# Side-chain swaps in an antibody Fv against a DUF1654 protein

The starting design is an antibody Fv modelled against a mostly helical surface of a DUF1654 domain-containing protein from Halomonadaceae.

Starting design: VH: QITLKESGPTLVKPTQTLTLTCTFSGFSFNTASMLISWIRQPPGKALEWLASIWPDDEKVNNPSLKSRLTVTKDTSKNQVVLTMTNMDPVDTATYYCARLDLGFTIGRGFDIWGQGTLVTVSS VL: DIQMTQSPSSLSTSVGDRVTITCRASQDVYSVLAWYQQKPGKAPKLLIYAADNLESGVASRFSGSGSGTDFTFTISSLQPEDVATYFCQQQYSAPLTFGQGTKLEIK

Target, possibly one domain of the protein: MPNPFSSYYQLSQRIQTAIQGANRRKCRQVHLRPEDGDNIDAWHRIISEIDENENVDITRSDTGWLVSWVPVEA

In silico complex, binder last:
Amino acid sequence: MPNPFSSYYQLSQRIQTAIQGANRRKCRQVHLRPEDGDNIDAWHRIISEIDENENVDITRSDTGWLVSWVPVEA
Amino acid sequence: QITLKESGPTLVKPTQTLTLTCTFSGFSFNTASMLISWIRQPPGKALEWLASIWPDDEKVNNPSLKSRLTVTKDTSKNQVVLTMTNMDPVDTATYYCARLDLGFTIGRGFDIWGQGTLVTVSS
Amino acid sequence: DIQMTQSPSSLSTSVGDRVTITCRASQDVYSVLAWYQQKPGKAPKLLIYAADNLESGVASRFSGSGSGTDFTFTISSLQPEDVATYFCQQQYSAPLTFGQGTKLEIK
């Protein structure tokens, strides 16, 4: 089994980078896809943590997760 | 208020099995990035992480002790239980349970600790 | 395993002085490092997480810095209540490991 702490941290950094990249390109969504060797438990944990954000919607797809967001405006 | 409290015997004999219970309250143990962990501290020495358990029952043990450690949980009782076999006088320590939050990308540390319980291993 | 080496092991200084404690990891822990305060007979108290983030309710005289393998913990102006032992801890990789501690005393 992969190290559950470092695999979580490494994956969360990769996911954060993908989301930030999509946001810089002015997209409101990104498709997150597991790669070979990824810790699938870490994926589920991170997806669950992101899904707790009220401004984010997550849809399971056949190859991963589609994460979309709407700006919060007061 | 969030609390953790360790309970169990304070004196065990060499070769016996130690069973400690961590009873928690004030939070739901269902957040995927949150763990409950066991950590010990021999008198005057550094803290040593023993094991962690996730809400989904996944576990990780310190490999230096892994054959001796079992961690289980009973969510209906708000309890996490540590079992440690073949106790030896070198295992004399204060045993803590603590909550660990991985936190997306940054690691939030052990934010809530129990008061600890001293376990003495002596003939 | 990632070893955490703390320096100094003990320190005696005066109220109002700046205190600096260092922690070195044997391998890259990025910024996944915490600092704790422990007073005799008490559980550790989290002060700093993720190298430089102050935990809620912790006095602003405490700070942390560093990344990778070299980390610094600072008390900007020592107060009498800061007499304690201070530990670093890496959260990057199992086994999770703590520094041996720095015992801080007032002259």
């Amino acid at each position: 089994m992969p190290n559950p702490f470092s695999s979580y941290y490494q994956l969360s950094q990769r996911i954060q980078t993908a989301i930030q990249g999509a946001n810089r390109r002015k997209c409101r969504q990104v498709h997150l896809r597991p790669e070979d060797g990824d810790n699938i438990d870490a994926w589920h944990r991170i997806i669950s943590e992101i899904d707790e954000n009220e401004n984010v919607d997550i849809t399971r797809s056949d190859t991963g997760w589609l994460v979309s967001w709407v700006p919060v405006e007061a | 208020q969030i609390t953790l409290k360790e309970s169990g015997p304070t004196l065990v004999k060499p070769t016996q099995t130690l069973t400690l219970t961590c009873t928690f309250s004030g939070f739901s143990f269902n957040t995927a990035s949150m763990l409950i962990s066991w950590i010990r501290q021999p008198p005057g020495k550094a803290l040593e992480w023993l094991a962690s358990i996730w809400p989904d029952d996944e576990k990780v043990n310190n490999p230096s002790l892994k054959s001796r450690l079992t961690v289980t949980k009973d969510t209906s009782k708000n309890q996490v239980v540590l079992t440690m076999t073949n106790m030896d006088p070198v295992d004399t320590a204060t045993y803590y349970c603590a909550r660990l939050d991985l936190g997306f990308t940054i690691g939030r540390g052990f934010d809530i600790w129990g008061q600890g319980t001293l376990v003495t291993v002596s003939s | 395993d990632i070893q955490m080496t703390q320096s100094p092991s003990s320190l005696s200084t005066s109220v109002g002085d700046r205190v600096t404690i260092t922690c070195r990891a044997s391998q890259d822990v990025y910024s996944v490092l915490a600092w704790y305060q422990q007073k005799p007979g008490k559980a550790p108290k989290l002060l700093i997480y993720a190298a430089d983030n102050l935990e809620s309710g912790v006095a602003s005289r405490f700070s942390g810095s560093g990344s990778g393998t070299d980390f610094t913990f600072t008390i900007s102006s020592l107060q009498p209540e800061d007499v304690a032992t201070y530990f670093c801890q890496q959260q990057y990789s199992a086994p999770l490991t703590f520094g041996q501690g720095t015992k801080l005393e007032i002259k």

Binder residues are marked VH or VL and numbered sequentially along each chain; unmarked residues are the target's. Both chains surround Phe5, VH CDR-H2 meets Arg45, CDR-H3 reaches Ile15, Ile46 and Ile50, and VL lies against Asn3, Ser6 and Tyr9. All structures and effects on binding here are computed, not measured.

## 1. VH p.Trp54Glu/p.Thr105Tyr

VH Trp54 rests against Pro4, Phe5 and Arg45, while VH Thr105 touches Gln16 and has a backbone hydrogen bond with Gln13. Predicted binding deteriorates sharply after these swaps. No reliable pose emerges, but replacing a broad ring with a charge beside Phe5 is plausibly costly.

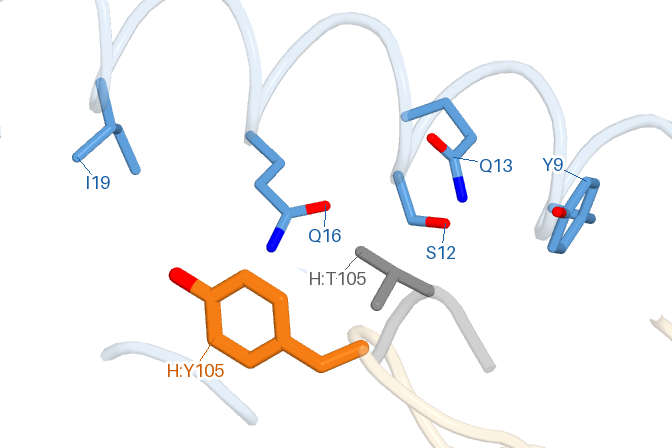
VH p.Thr105Tyr on the parent pose, with the old side chain gray, the new one orange, and target Ser12, Gln13 and Gln16 blue. Each close-up shows one of several predicted models, with close polar atoms joined by dashes; the text goes by what most predictions agree on, which may be fewer bonds.

## 2. VH p.Asp56Ser/p.Arg108Asn

VH Asp56 forms a salt bridge with Arg45; VH Arg108 has no consistent target contact. Once swapped, the binder is expected to grip far more loosely than the parent sequence. Its placement is uncertain, with the missing charge partner for Arg45 the likelier cause.

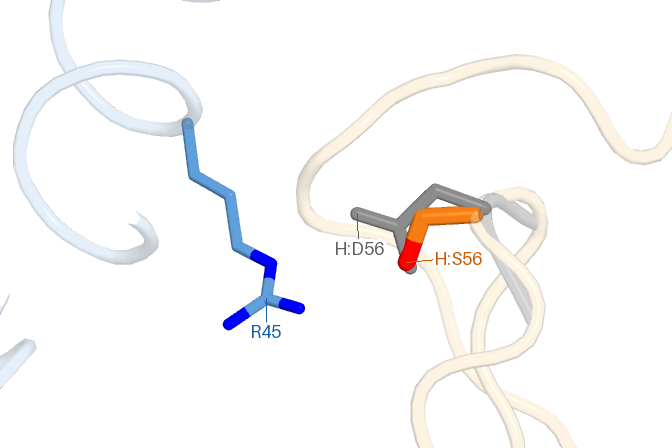
VH p.Asp56Ser on the parent pose, beside target Arg45.

## 3. VH p.Gly103Gln/p.Thr105Leu

VH Gly103 and VH Thr105 make backbone hydrogen bonds with Tyr8 and Gln13, respectively. This variant's computed affinity sinks far below the parent's. New contacts cannot be assigned, though the loop may need glycine's small size and flexibility.

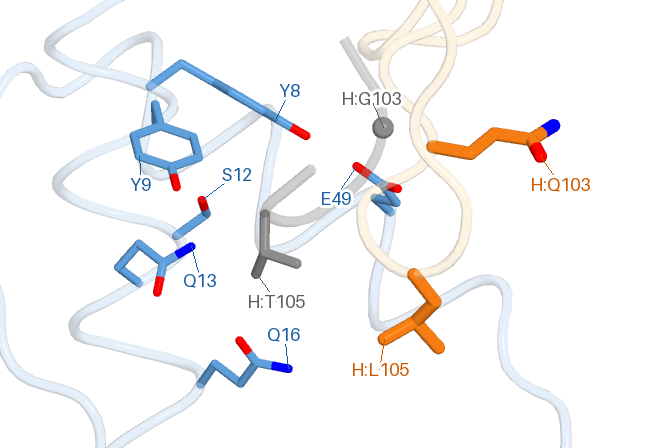
VH p.Gly103Gln/p.Thr105Leu on the parent pose, near target Tyr8, Gln13 and Gln16.

## 4. VH p.Ser33Gln/p.Trp54Tyr

VH Ser33 grazes Tyr8 and Glu49, and VH Trp54 covers Pro4, Phe5 and Arg45. Modelled binding worsens greatly, leaving no dependable pose. Tyrosine may cover too little surface, or glutamine may be too long.

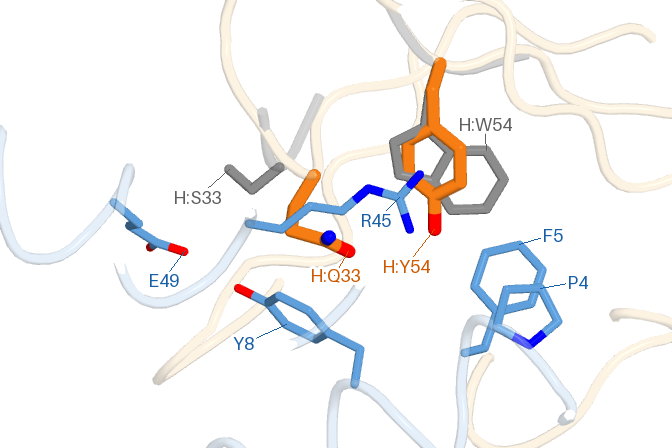
VH p.Ser33Gln/p.Trp54Tyr on the parent pose, near target Phe5, Tyr8 and Arg45.

## 5. VH p.Leu35Trp/p.Phe104Asn

VH Leu35 touches Phe5, while VH Phe104 nestles among Ser12, Ile15, Gln16, Ile46, Glu49 and Ile50. With both swaps, the predicted grip is much looser than the parent's. The geometry is unresolved, but polar asparagine probably suits the isoleucines poorly, and tryptophan could crowd Phe5.

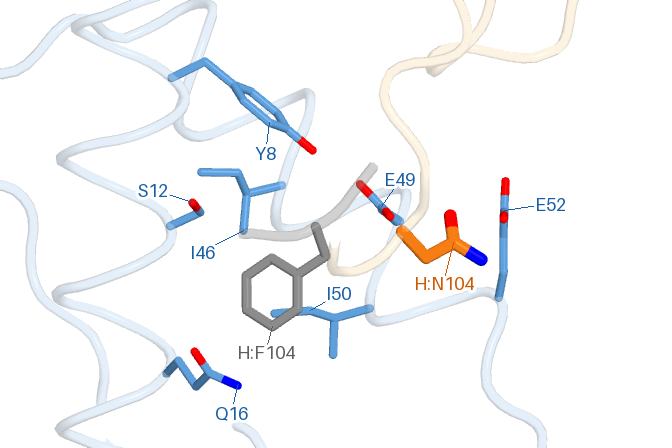
VH p.Phe104Asn on the parent pose, near target Ser12, Ile46 and Ile50.

## 6. VH p.Ser52Ile/VL p.Ser93Leu

VH Ser52 brushes Phe5, and VL Ser93 hydrogen-bonds to Asn3. Affinity is predicted to fall far below that of the parent sequence. No trustworthy pose shows why, although leucine's side chain cannot hydrogen-bond and isoleucine may lack room.

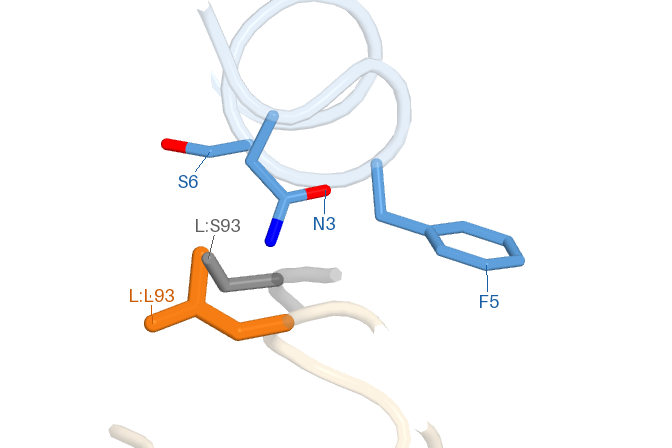
VL p.Ser93Leu beside target Asn3, Phe5 and Ser6.

## 7. VH p.Ala32Asn/VL p.Tyr30Gly/VL p.Ser93Gln

VH Ala32 touches Arg45, VL Tyr30 leans on Tyr9, and VL Ser93 bonds to Asn3. Computed binding deteriorates. VH Asn32 still meets Arg45, but VL Gly30 loses steady contact, and VL Gln93 touches Asn3 without a hydrogen bond. Either loss could contribute.

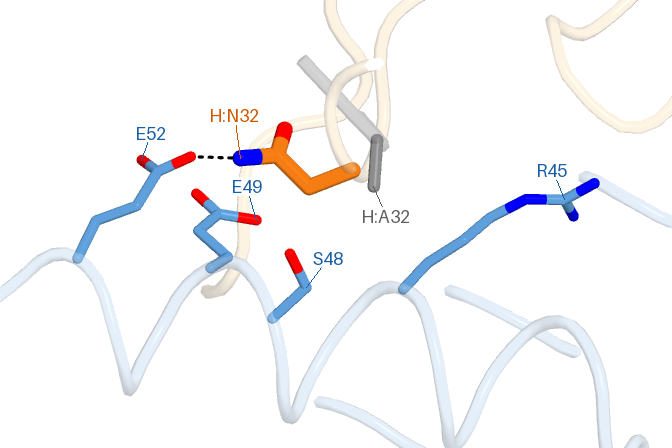
VH p.Ala32Asn beside target Arg45, Ser48 and Glu49.

## 8. VH p.Ser52Phe/p.Phe104Ser

VH Ser52 sits at the edge of Phe5, and VH Phe104 covers the target's isoleucine cluster. Once these swaps are made, the modelled hold is far weaker, with no settled pose. Serine probably leaves the cluster uncovered, while the added ring may crowd Phe5.

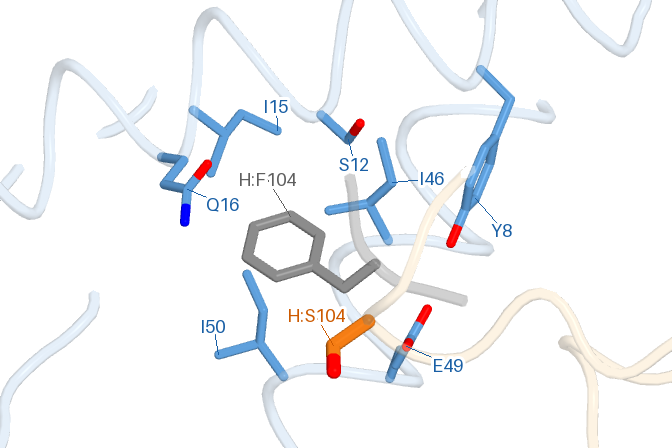
VH p.Phe104Ser on the parent pose, facing target Ile15, Ile46 and Ile50.

## 9. VH p.Phe104Val/VL p.Leu96Asp

VH Phe104 contacts the isoleucines, and VL Leu96 flanks Phe5. The variant's expected affinity drops far below the parent's. Its arrangement is unclear: valine is hydrophobic but perhaps too short, and burying aspartate against Phe5 would likely be unfavorable.

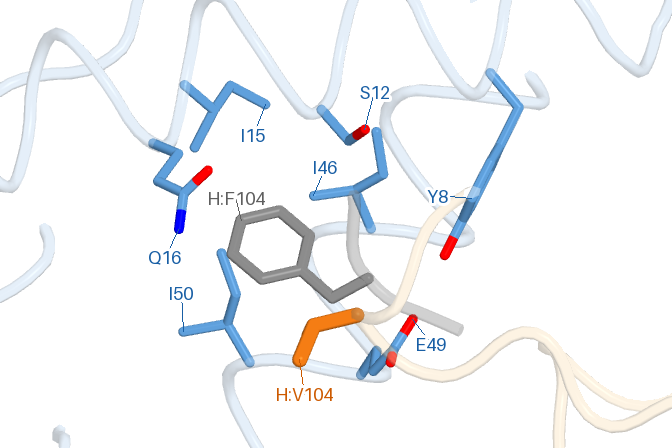
VH p.Phe104Val on the parent pose, facing target Ile15, Ile46 and Ile50.

## 10. VH p.Ala32Gln/p.Ser33Tyr

VH Ala32 lies against Arg45, while VH Ser33 skims Tyr8 and Glu49. Predicted binding declines steeply. The binder cannot be placed reliably; two larger side chains may not fit this close to the helices.

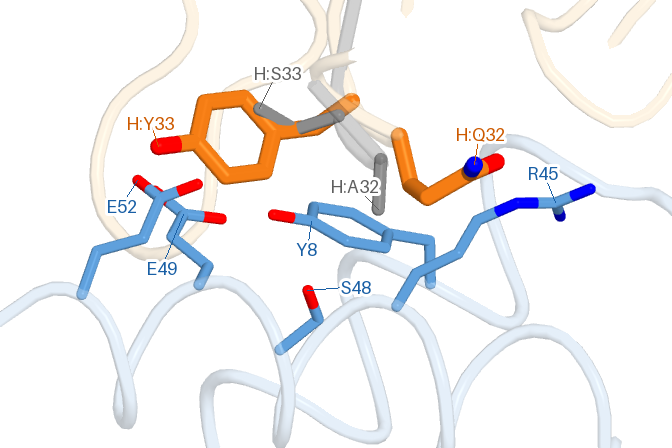
VH p.Ala32Gln/p.Ser33Tyr on the parent pose, near target Tyr8, Arg45 and Glu49.

## 11. VH p.Thr105Asn/p.Ile106Leu

VH Thr105 meets Gln13 and Gln16; VH Ile106 makes no lasting target contact. The variant is expected to grip about as tightly as the parent sequence, which remains the starting design.

VH Asn105 hydrogen-bonds to Gln13 and has a backbone bond with Ser12, while VH Leu106 grazes Tyr9. Tyr9 gains hydrogen bonds with VH Leu102 and VL Gln91 but loses VL Tyr30. The gains and losses seem to cancel.

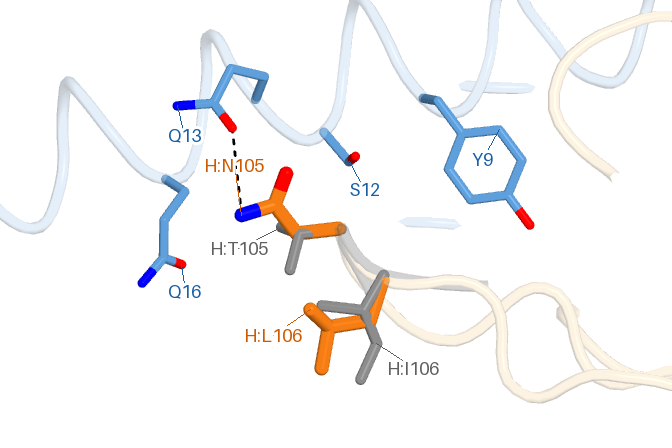
VH p.Thr105Asn/p.Ile106Leu beside target Tyr9, Ser12, Gln13 and Gln16.

## 12. VH p.Ser33Thr/VL p.Tyr30Leu

VH Ser33 only just reaches Tyr8 and Glu49, and VL Tyr30 rests on Tyr9. Predicted affinity rises above the parent's, and both swaps carry forward.

VH Thr33 fits against Tyr8, Arg45 and Glu49 and hydrogen-bonds to Glu49, whereas VL Leu30 merely brushes Gln13. Backbone hydrogen bonds now join VH Ala32 to Arg45 and VH Leu102 to Tyr9, though VH Phe104 loses Glu49. Threonine plausibly fills a small gap while keeping a hydroxyl, but neither swap is tested alone.

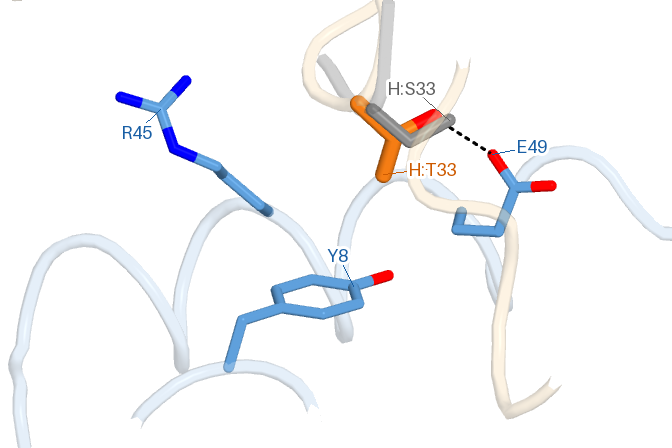
VH p.Ser33Thr among target Tyr8, Arg45 and Glu49.

## 13. VH p.Thr33Asp/VL p.Gln91Tyr/VL p.Tyr92Gln

VH Thr33 hydrogen-bonds to Glu49, and VL Gln91 to Tyr9. VL Tyr92 lies across Ser6 and Tyr9, bonding to Gln10 and the Ser6 backbone. Computed binding deteriorates severely, and no credible pose remains. Aspartate may repel Glu49, and the VL swaps may disrupt the fit around Tyr9.

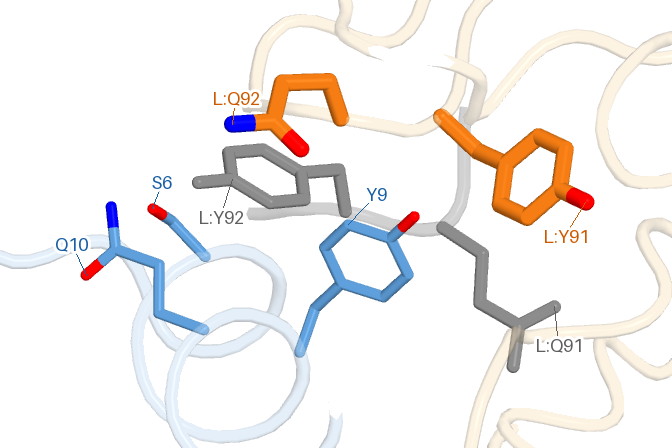
VL p.Gln91Tyr/p.Tyr92Gln beside target Ser6, Tyr9 and Gln10.

## 14. VH p.Thr31Lys/VH p.Gly107Pro/VL p.Ala94Thr

VH Thr31 lightly touches Glu49 and Glu52, and VH Gly107 grazes Tyr9. VL Ala94 contacts Phe5 and has a backbone hydrogen bond with Asn3. Once swapped, the binder is predicted to grip more tightly and becomes the parent sequence.

VH Lys31 forms a salt bridge with Glu49, VH Pro107 presses against Tyr9, and VL Thr94 adds a hydrogen bond to Asn3. VH Phe104 regains Glu49, while VH Val60 loses Phe5 and VH Thr105 loses Ser12. Charge pairing and a stiffer loop could both help.

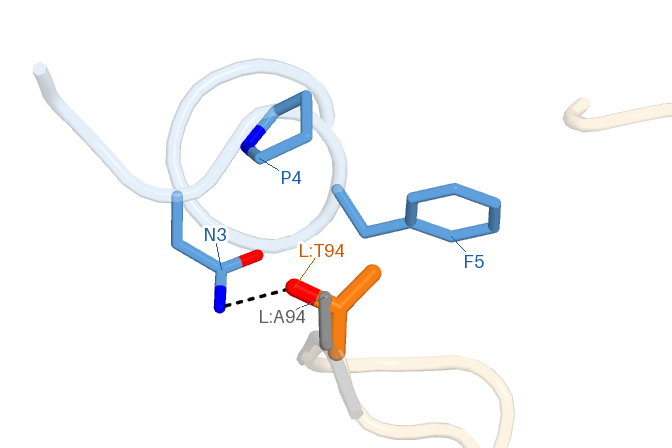
VL p.Ala94Thr beside target Asn3, Pro4 and Phe5.

## 15. VH p.Glu58Ser/VH p.Thr105Pro/VL p.Thr94Ala

VH Glu58 pairs with Arg45 but lies near the similarly charged Asp41. VH Thr105 touches Gln16, and VL Thr94 meets Asn3 and Phe5. Modelled affinity climbs above the parent's, so all three swaps are kept.

VH Ser58 hydrogen-bonds to Arg45, and VH Pro105 adds a backbone hydrogen bond with Gln16. VL Ala94 returns, giving up the extra Asn3 bond. VH Lys31 and VL Tyr92 gain packing against Glu49 and Gln10, respectively, while VH Leu100 loses Phe5. Less repulsion or a more rigid loop may outweigh the losses.

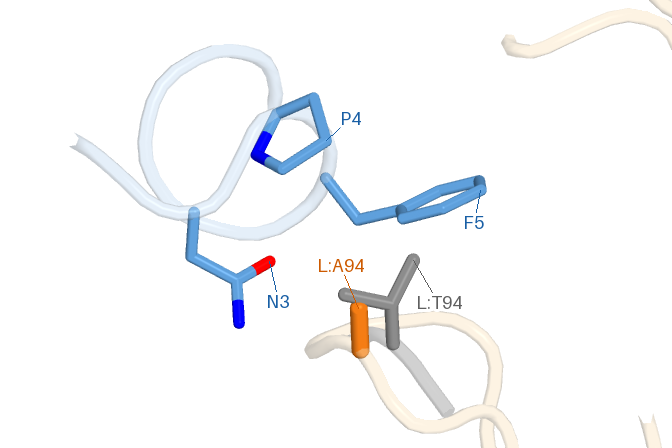
VL p.Thr94Ala beside target Asn3, Pro4 and Phe5.

## The resulting design

Variant 15 is the best overall: VH: QITLKESGPTLVKPTQTLTLTCTFSGFSFNKATMLISWIRQPPGKALEWLASIWPDDSKVNNPSLKSRLTVTKDTSKNQVVLTMTNMDPVDTATYYCARLDLGFPIPRGFDIWGQGTLVTVSS VL: DIQMTQSPSSLSTSVGDRVTITCRASQDVLSVLAWYQQKPGKAPKLLIYAADNLESGVASRFSGSGSGTDFTFTISSLQPEDVATYFCQQQYSAPLTFGQGTKLEIK

It carries VH p.Thr31Lys/p.Ser33Thr/p.Glu58Ser/p.Thr105Pro/p.Gly107Pro and VL p.Tyr30Leu. Its interface is confidently modelled, and its predicted binding is far better than the starting design's.

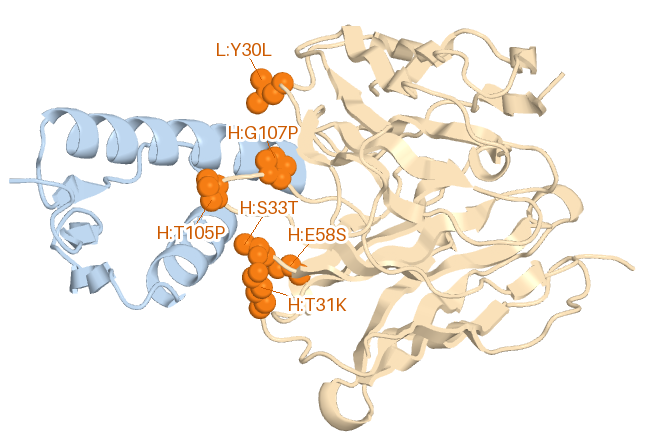
The whole final complex, with the target pale blue, the binder pale orange, and side chains that differ from the start as orange spheres.

## What the target wants

Because every variant combines swaps, these preferences are inferred. The predictions favor large aromatics at VH 104, against Ile15, Ile46 and Ile50, and at VH 54, over Pro4, Phe5 and Arg45. Leucines at VH 35 and VL 96 flank Phe5, while VH Pro107, VL Gln91 and VL Tyr92 surround Tyr9. CDR-H3 also appears to suit glycine at VH 103 and proline at VH 105.

Among polar contacts, they favor VH Lys31 and the compact VH Thr33 for Glu49, VH Asp56 and a neutral VH Ser58 for Arg45, and VL Ser93 for Asn3. They disfavor shrinking the aromatic anchors, placing acids beside Phe5 or Glu49, and putting bulky side chains at VH 32, 33, 52 or 103.